# Editing a minibinder against a Flavobacterium acyltransferase

A tryptophan sits on a helix of this Flavobacterium acyltransferase, offering a broad ring for packing and an NH group for hydrogen bonding. Beside it runs a hydrophobic surface bordered by basic residues, the site for a 63-residue minibinder. The structures here are computed rather than measured, so every effect on binding is a prediction.

Target sequence: MIIKRLKRAKLIFSRHKIAWRWIFLNSIVTPMYSKHLRAFILRKMGSKIAKGVSIYRNCYIWDGSKIEIETGSTIGFKVHLDDRRGIKIGKNVTIASEVMIWTLHHDYNDIHFKAIGAPVIVEDYVWICSRAIILPGVTIGEGAVIASGSVVTKDVAAWTVVGGVPAKKISERERKQYDYTPNEYWIPFV

Starting binder: SEIDEMFEDGKLNAKKLIKFAKKILAEEGFSEAEKEDFKNRVKGLIKMFQPEVTDEELDAALN

Predicted structure:
């Protein structure tokens, strides 16, 4: 039927467009050694990257137009940024190397395996330690700490330290007037 | 967007990619080393899908 052929043709073009977008982002943009040029191109793609932000090399970015990062924050090497449903990162956030942030997954009870997703929100002064995994729709409250290798499946309250798989509360972070800026010691050419 | 236009037909549009790249290469505030890194990556992508094109042809097009 001609209508079915047109729907299939549109699907094939859409998938090739996605593939080329991924190649451009992850073969050209994220491996460049200029973090300033990486950020500039991401802004041209639609992302809102404040001044005073470092996105280090070799991150894997899924869309490139739905990342918002406020000033002072750093995104470590090889971080996975699935921004298909939006990622918002507050001020003075530290996201360590090899963290994964996901905003889309599938409903395993759906007979069509439908994609479902929601944005991830990381509030000010959060520290996400190396190799943590953040699931779709999670909000990480101000000043929270996510221990290395944790899998965060639910919102994390402000000033809470969580860890494990699934992540659970370990302790509280002392509520202080923190004045550090993670990007203060930015490294050129990376 | 301009980035989306490079891939509208589900294919790499080398002409539009080169046009976008020239705008980046013309930006002030980036060093020649930074621009050269970007330029070489764009050339590599184009040659992957048009292997007959030469560096001299790409350099001329990006100039």
């Amino acid at each position: 039927m001609i209508i079915k052929r047109l729907k299939r043709a549109k699907l094939i073009f859409s998938r090739h467009k996605i593939a080329w977008r991924w190649i451009f982002l992850n073969s050209i943009v994220t491996p460049m050694y200029s973090k300033h040029l990486r950020a500039f191109i991401l802004r041209k793609m639609g992302s809102k990257i404040a001044k005073g932000v470092s996105i280090y090399r070799n991150c894997y970015i899924w869309d490139g137009s739905k990342i918002e990062i406020e000033t002072g924050s750093t995104i470590g090497f090889k971080v996975h940024l699935d921004d298909r449903r939006g990622i918002k990162i507050g001020k003075n956030v530290t996201i360590a190397s090899e963290v994964m942030i996901w905003t889309l997954h599938h409903d395993y009870n759906d007979i069509h395996f439908k994609a479902i997703g929601a944005p991830v929100i990381v509030e000010d002064y959060v520290w996400i330690c190396s190799r943590a995994i953040i699931l779709p729709g999670v909000t990480i409250g101000e000043g929270a700490v996510i221990a290395s290798g944790s899998v965060v499946t639910k919102d994390v309250a402000a000033w809470t330290v969580v860890g494990g798989v699934p992540a659970k509360k370990i302790s509280e972070r002392e509520r202080k007037q923190y004045d550090y800026t993670p990007n203060e010691y930015w490294i050129p050419f990376v | 967007s301009e980035i989306d236009e490079m891939f509208e037909d589900g294919k790499l549009n080398a002409k539009k990619l080169i046009k976008f790249a020239k705008k980046i290469l013309a930006e002030e505030g980036f060093s020649e080393a930074e621009k050269e890194d970007f330029k070489n990556r764009v050339k590599g992508l184009i040659k992957m899908f048009q292997p007959e094109v030469t560096d001299e042809e790409l350099d001329a097009a990006l100039n």

Initially, binder Phe7, Leu12 and Phe49 surround target Trp20, while binder Ile3, Met6, Leu17 and Phe20 gather around target Phe24. The binder's third helix follows the target loop from Pro31 to Ser34. Each candidate below edits the template, meaning the best binder so far.

## Arg41→Trp + Phe49→Met

Predicted affinity decreases with Arg41→Trp + Phe49→Met, both in helix 3. Tryptophan preserves the arginine's packing against target Ile28, Pro31 and Met32, but loses its hydrogen bond to the Pro31 backbone. Methionine gives up the phenylalanine's contact with target Trp20. Either loss could be responsible, and a new salt bridge from binder Glu2 to target Lys44 evidently does not compensate.

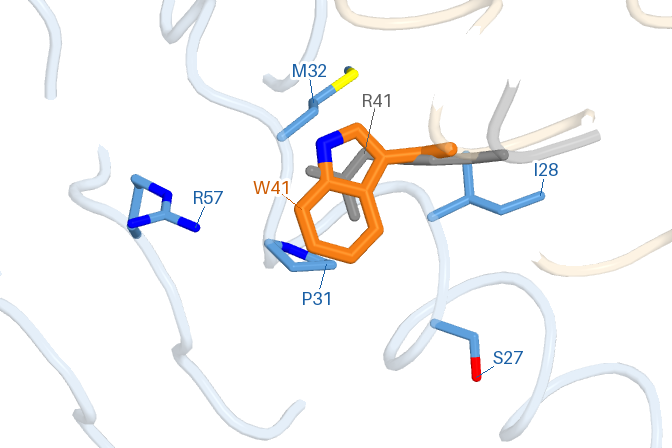
Arg41→Trp is shown with the old side chain gray, the new one orange, and target residues including Ile28, Pro31 and Met32 blue. Only one of the repeated predictions is pictured each time, with dashes for its possible hydrogen bonds; the text goes by what most predictions agree on, which may be fewer bonds.

## Phe38→Leu + Arg41→Pro

Phe38→Leu + Arg41→Pro is predicted to weaken binding greatly. In the template, binder Phe38 lies among target Ile28, Met32, Leu37 and Ile41. The candidate cannot be placed reliably on the target, so its contacts are unknown. Proline lacks a backbone NH and may distort helix 3, besides removing the arginine's hydrogen bond.

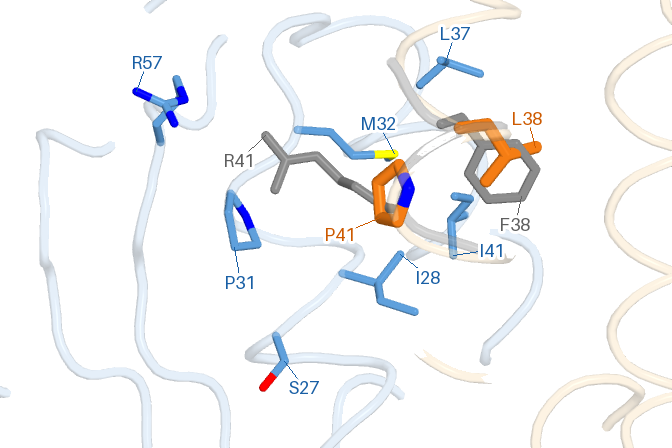
Phe38→Leu and Arg41→Pro appear with target Ile28, Pro31, Met32, Leu37 and Ile41.

## Glu27→Leu + Phe38→Leu

With Glu27→Leu + Phe38→Leu, predicted affinity is essentially unchanged, and the template stays. Leu27, in a binder loop, rests against target Phe40 as glutamate does. Leu38 keeps only target Met32 from the phenylalanine's neighbors, while binder Phe20 and Ile24 pick up target Ile41, perhaps offsetting the loss. Tolerance of Leu38 here points to proline as the likelier problem in the previous candidate.

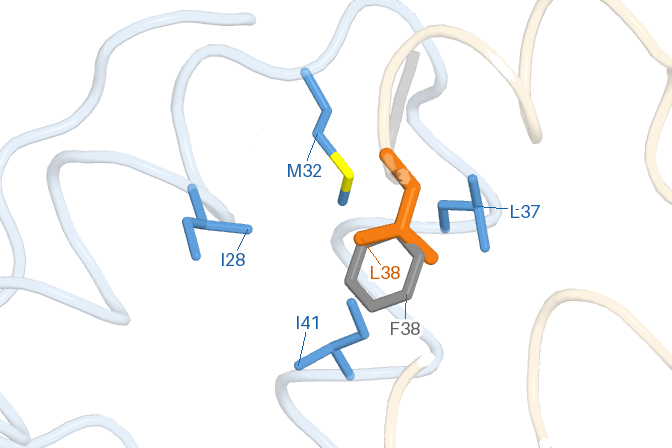
Phe38→Leu is drawn among target Ile28, Met32, Leu37 and Ile41.

## Ile3→Val + Phe30→Asp

Predicted affinity increases with Ile3→Val + Phe30→Asp. In helix 1, valine retains the contacts with target Phe24 and Met45. At binder loop position 30, aspartate gives up target Phe40, stays against His36 and Leu37, and adds hydrogen bonds to Ser34 and His36. A small acceptor plausibly suits this polar edge better than a phenyl ring, although neither edit is tested alone. Both enter the template.

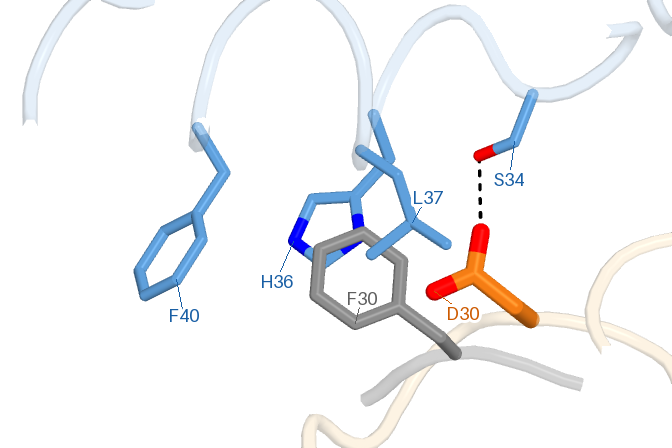
Phe30→Asp is shown beside target Ser34, His36, Leu37 and Phe40.

## Leu12→Trp + Asp30→Glu

The loop edits Leu12→Trp + Asp30→Glu bring a large decrease in predicted affinity. Glutamate, a methylene longer than aspartate, keeps the hydrogen bond to target Ser34 but loses that to His36. Binder residue 12 still meets target Trp20, yet binder Met6 and Phe7 both leave target Phe24. The bulky indole may displace its neighbors, the longer acid may fit poorly, or both.

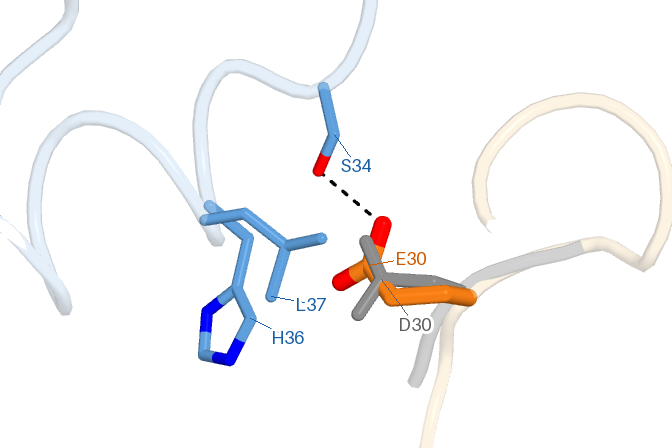
Asp30→Glu appears with target Ser34, His36 and Leu37.

## Gly10→Thr

Gly10→Thr is predicted to weaken binding. The backbone of this loop glycine hydrogen-bonds to target Trp20. Threonine instead leans on target His16, and binder Phe7 loses contact with target Arg21. Glycine adopts backbone angles that are difficult for a β-branched residue, so the edit probably changes the shape of the loop.

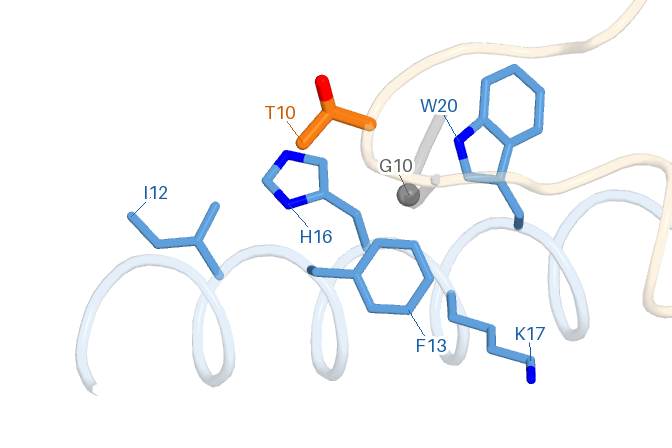
Gly10→Thr is drawn with target Phe13, His16, Lys17 and Trp20.

## Arg41→Leu + Val42→Lys

Predicted affinity decreases sharply with Arg41→Leu + Val42→Lys, and no dependable bound arrangement emerges. Leucine's side chain cannot reproduce the hydrogen bond to the backbone of target Pro31. Lysine puts a charge where valine only grazes the hydrophobic target Ile28. Either change might unseat helix 3.

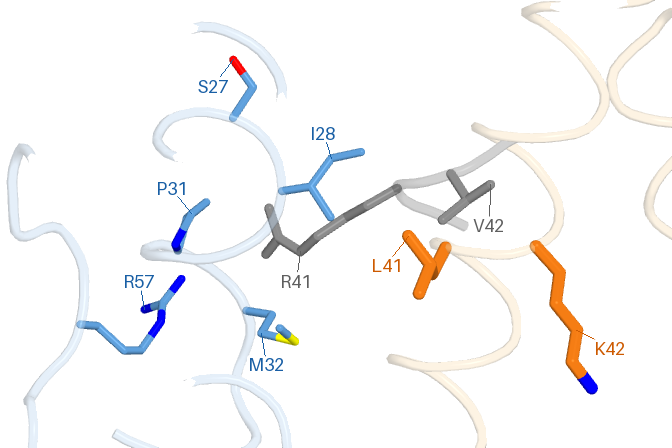
Arg41→Leu + Val42→Lys is overlaid on the template's pose, beside target Ile28, Pro31 and Met32.

## Asp9→Glu + Val42→Phe

Asp9→Glu + Val42→Phe is predicted to weaken binding substantially. Binder loop residue 9 loses its glancing contact with target Phe13, and Phe42 engages target Ile28 no more than valine does. The binder shifts: its Leu12 leaves target Trp20, its Met6 leaves target Phe24, and its loop forms backbone hydrogen bonds with target Ala9 and Leu11. The larger ring may disturb the binder's own packing, though the local contacts do not establish a cause.

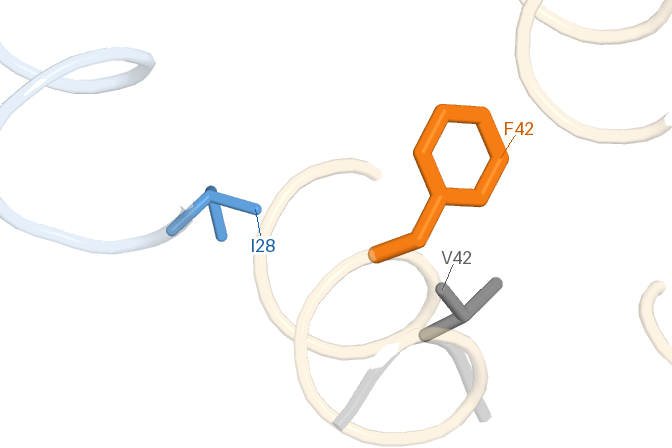
Val42→Phe is shown with target Ile28.

## Asp4→Gln + Asp9→Glu

For Asp4→Gln + Asp9→Glu, predicted affinity decreases. Asp4 in helix 1 forms a salt bridge with target Arg21, which neutral glutamine hardly reaches. Binder residue 9 brushes target Phe13 both before and after. The lost charge pair is the simplest explanation, but a cost from Glu9 cannot be excluded.

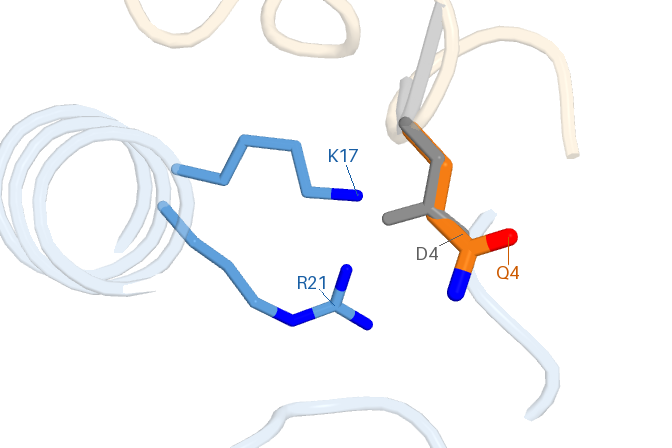
Asp4→Gln appears beside target Lys17 and Arg21.

## Lys23→Arg + Ile24→Val

Lys23→Arg + Ile24→Val, in helix 2, is predicted to strengthen binding. Valine covers the same target residues as isoleucine: Leu37, Phe40 and Ile41. Binder Lys23 has no persistent target partner, whereas arginine approaches target Lys44, a pairing that would ordinarily repel. These contacts do not explain the gain. Both edits are carried forward.

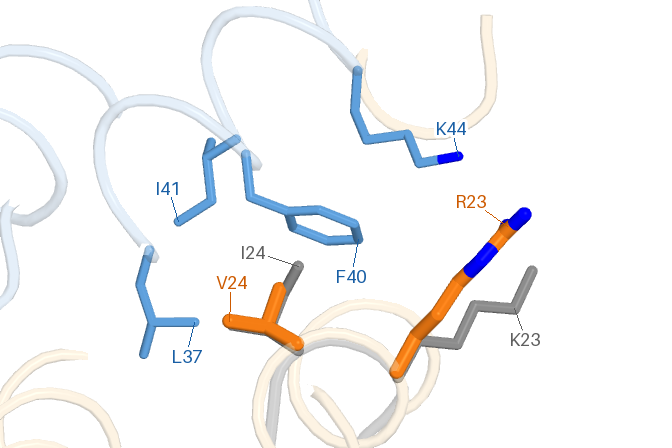
Lys23→Arg and Ile24→Val are drawn with target Leu37, Phe40, Ile41 and Lys44.

## Leu17→Ala + Asp37→Lys

A steep decrease in predicted affinity follows Leu17→Ala + Asp37→Lys, leaving the binder's position uncertain. In the template, Leu17 of helix 2 touches target Phe24, while Asp37 of helix 3 lies against target Met32 and Tyr33 and hydrogen-bonds to the Tyr33 backbone. Alanine probably leaves a cavity, and lysine's side chain cannot replace a hydrogen-bond acceptor.

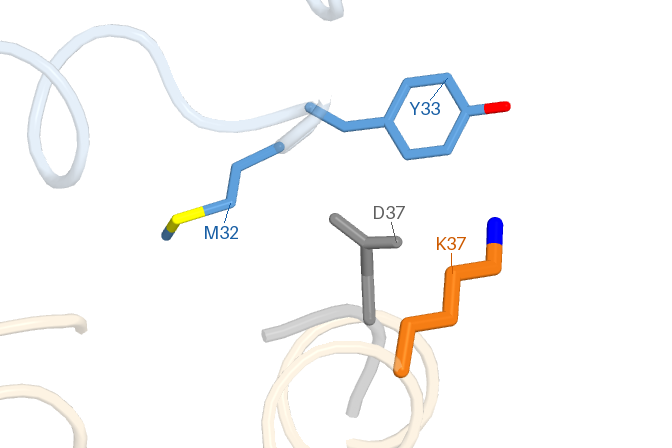
Asp37→Lys is shown with target Met32 and Tyr33.

## Glu34→Arg

Predicted affinity decreases with Glu34→Arg in helix 3. Arginine keeps the contacts with target Ser34 and Phe189 and adds Tyr33. However, binder Asp30 loses its hydrogen bond to target His36 and its packing against Leu37, and binder Asp37 leaves target Met32. The charge reversal may disturb these nearby acids, costing more than the added contact provides.

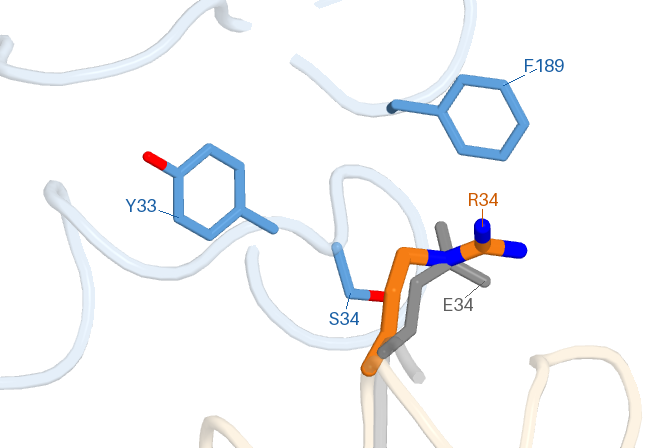
Glu34→Arg appears with target Tyr33, Ser34 and Phe189.

## Glu28→Asp + Asp37→Asn

Glu28→Asp + Asp37→Asn is predicted to weaken binding greatly. Binder loop residue 28 remains at the fringe of target His36, and Asn37 preserves the aspartate's packing and its hydrogen bond to target Tyr33. Elsewhere, binder Phe38 loses target Ile41, while binder Arg41 gains a hydrogen bond to the backbone of target Ser27. Such modest changes leave the large effect unexplained, although the negative charge at binder position 37 may matter.

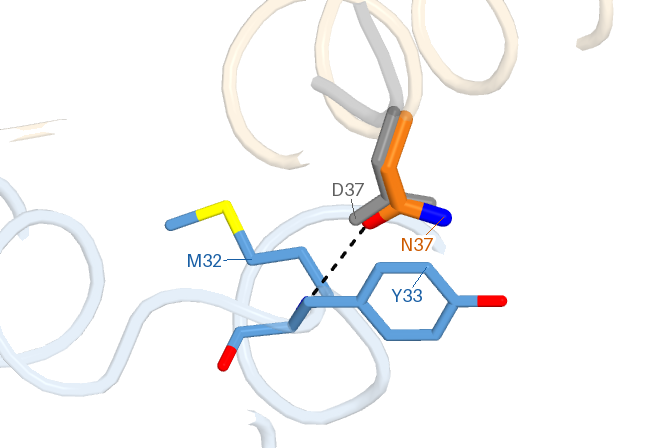
Asp37→Asn is drawn beside target Met32 and Tyr33.

## Met6→Tyr + Glu27→Ser

With Met6→Tyr + Glu27→Ser, predicted affinity decreases sharply, and the modeled complex is too uncertain to interpret. In the template, Met6 meets target Phe24, and Glu27 lies along target Leu37 and Phe40. A rigid tyrosine ring might crowd helix 1, while serine may be too short to cover the hydrophobic patch.

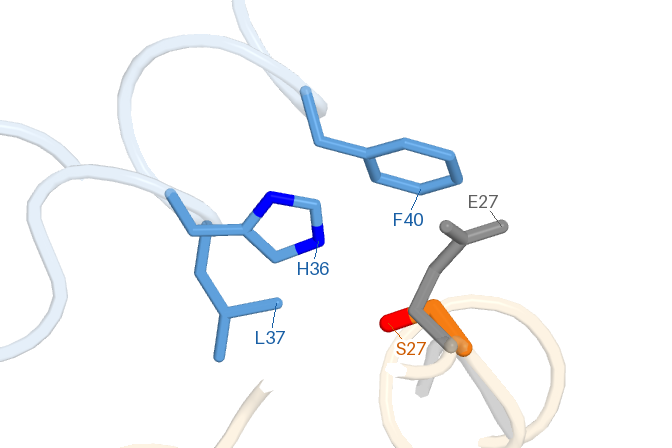
Glu27→Ser is shown with target His36, Leu37 and Phe40.

## Phe7→Met

Phe7→Met is predicted to strengthen binding. This loop residue keeps target Lys17 and Trp20, trading Arg21 and Phe24 for His16. Binder Met6 moves from target Phe24 to Trp20, which also gains packing from binder Leu17 and a hydrogen bond from the backbone of binder Val3. The flexible methionine seems to let its neighbors close around the indole, and the edit is kept.

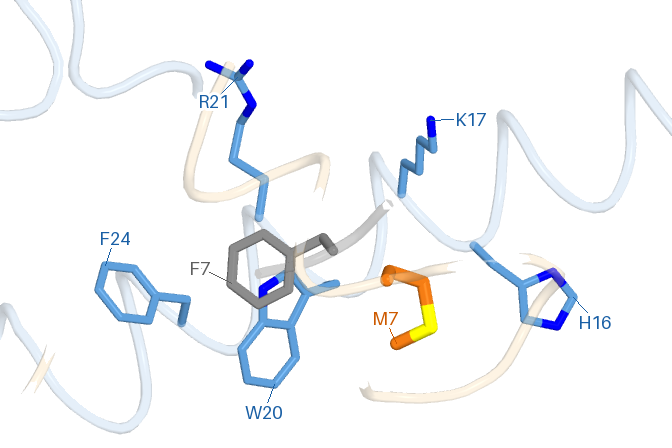
Phe7→Met appears among target His16, Lys17, Trp20, Arg21 and Phe24.

## The resulting design

The best design combines Ile3→Val + Phe7→Met + Lys23→Arg + Ile24→Val + Phe30→Asp, and its predicted affinity is far above that of the starting binder.

Final binder: SEVDEMMEDGKLNAKKLIKFAKRVLAEEGDSEAEKEDFKNRVKGLIKMFQPEVTDEELDAALN

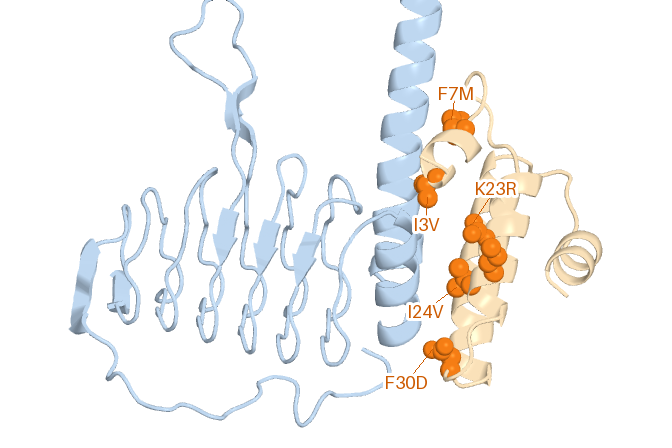
The final complex shows the target in pale blue and the binder in pale orange, with side chains changed from the start as orange spheres.

## What this target wants from a binder

The predictions favor a hydrophobic enclosure for target Trp20, built from binder Met6, Met7, Leu12, Leu17, Leu45 and Phe49, with methionine preferred over phenylalanine at position 7. Binder Val3, Leu17 and Phe20 cover target Phe24. Binder Val24 and the aliphatic part of Glu27 cover target Leu37 and Phe40. Leucines at binder positions 27 and 38 are tolerated together.

Around this core, the favored designs keep specific polar partners: binder Asp4 for target Arg21, Asp30 for target Ser34 and His36, and Asp37 and Arg41 for the backbone of the target loop.

The predictions argue against threonine in place of binder Gly10 and arginine in place of Glu34. With less certainty, because the edits come in pairs, they also disfavor large aromatics at binder positions 6, 12 and 42, lysine at 42, short side chains at 17 and 27, a longer acid at 30, and replacement of Asp4, Asp37, Arg41 or Phe49.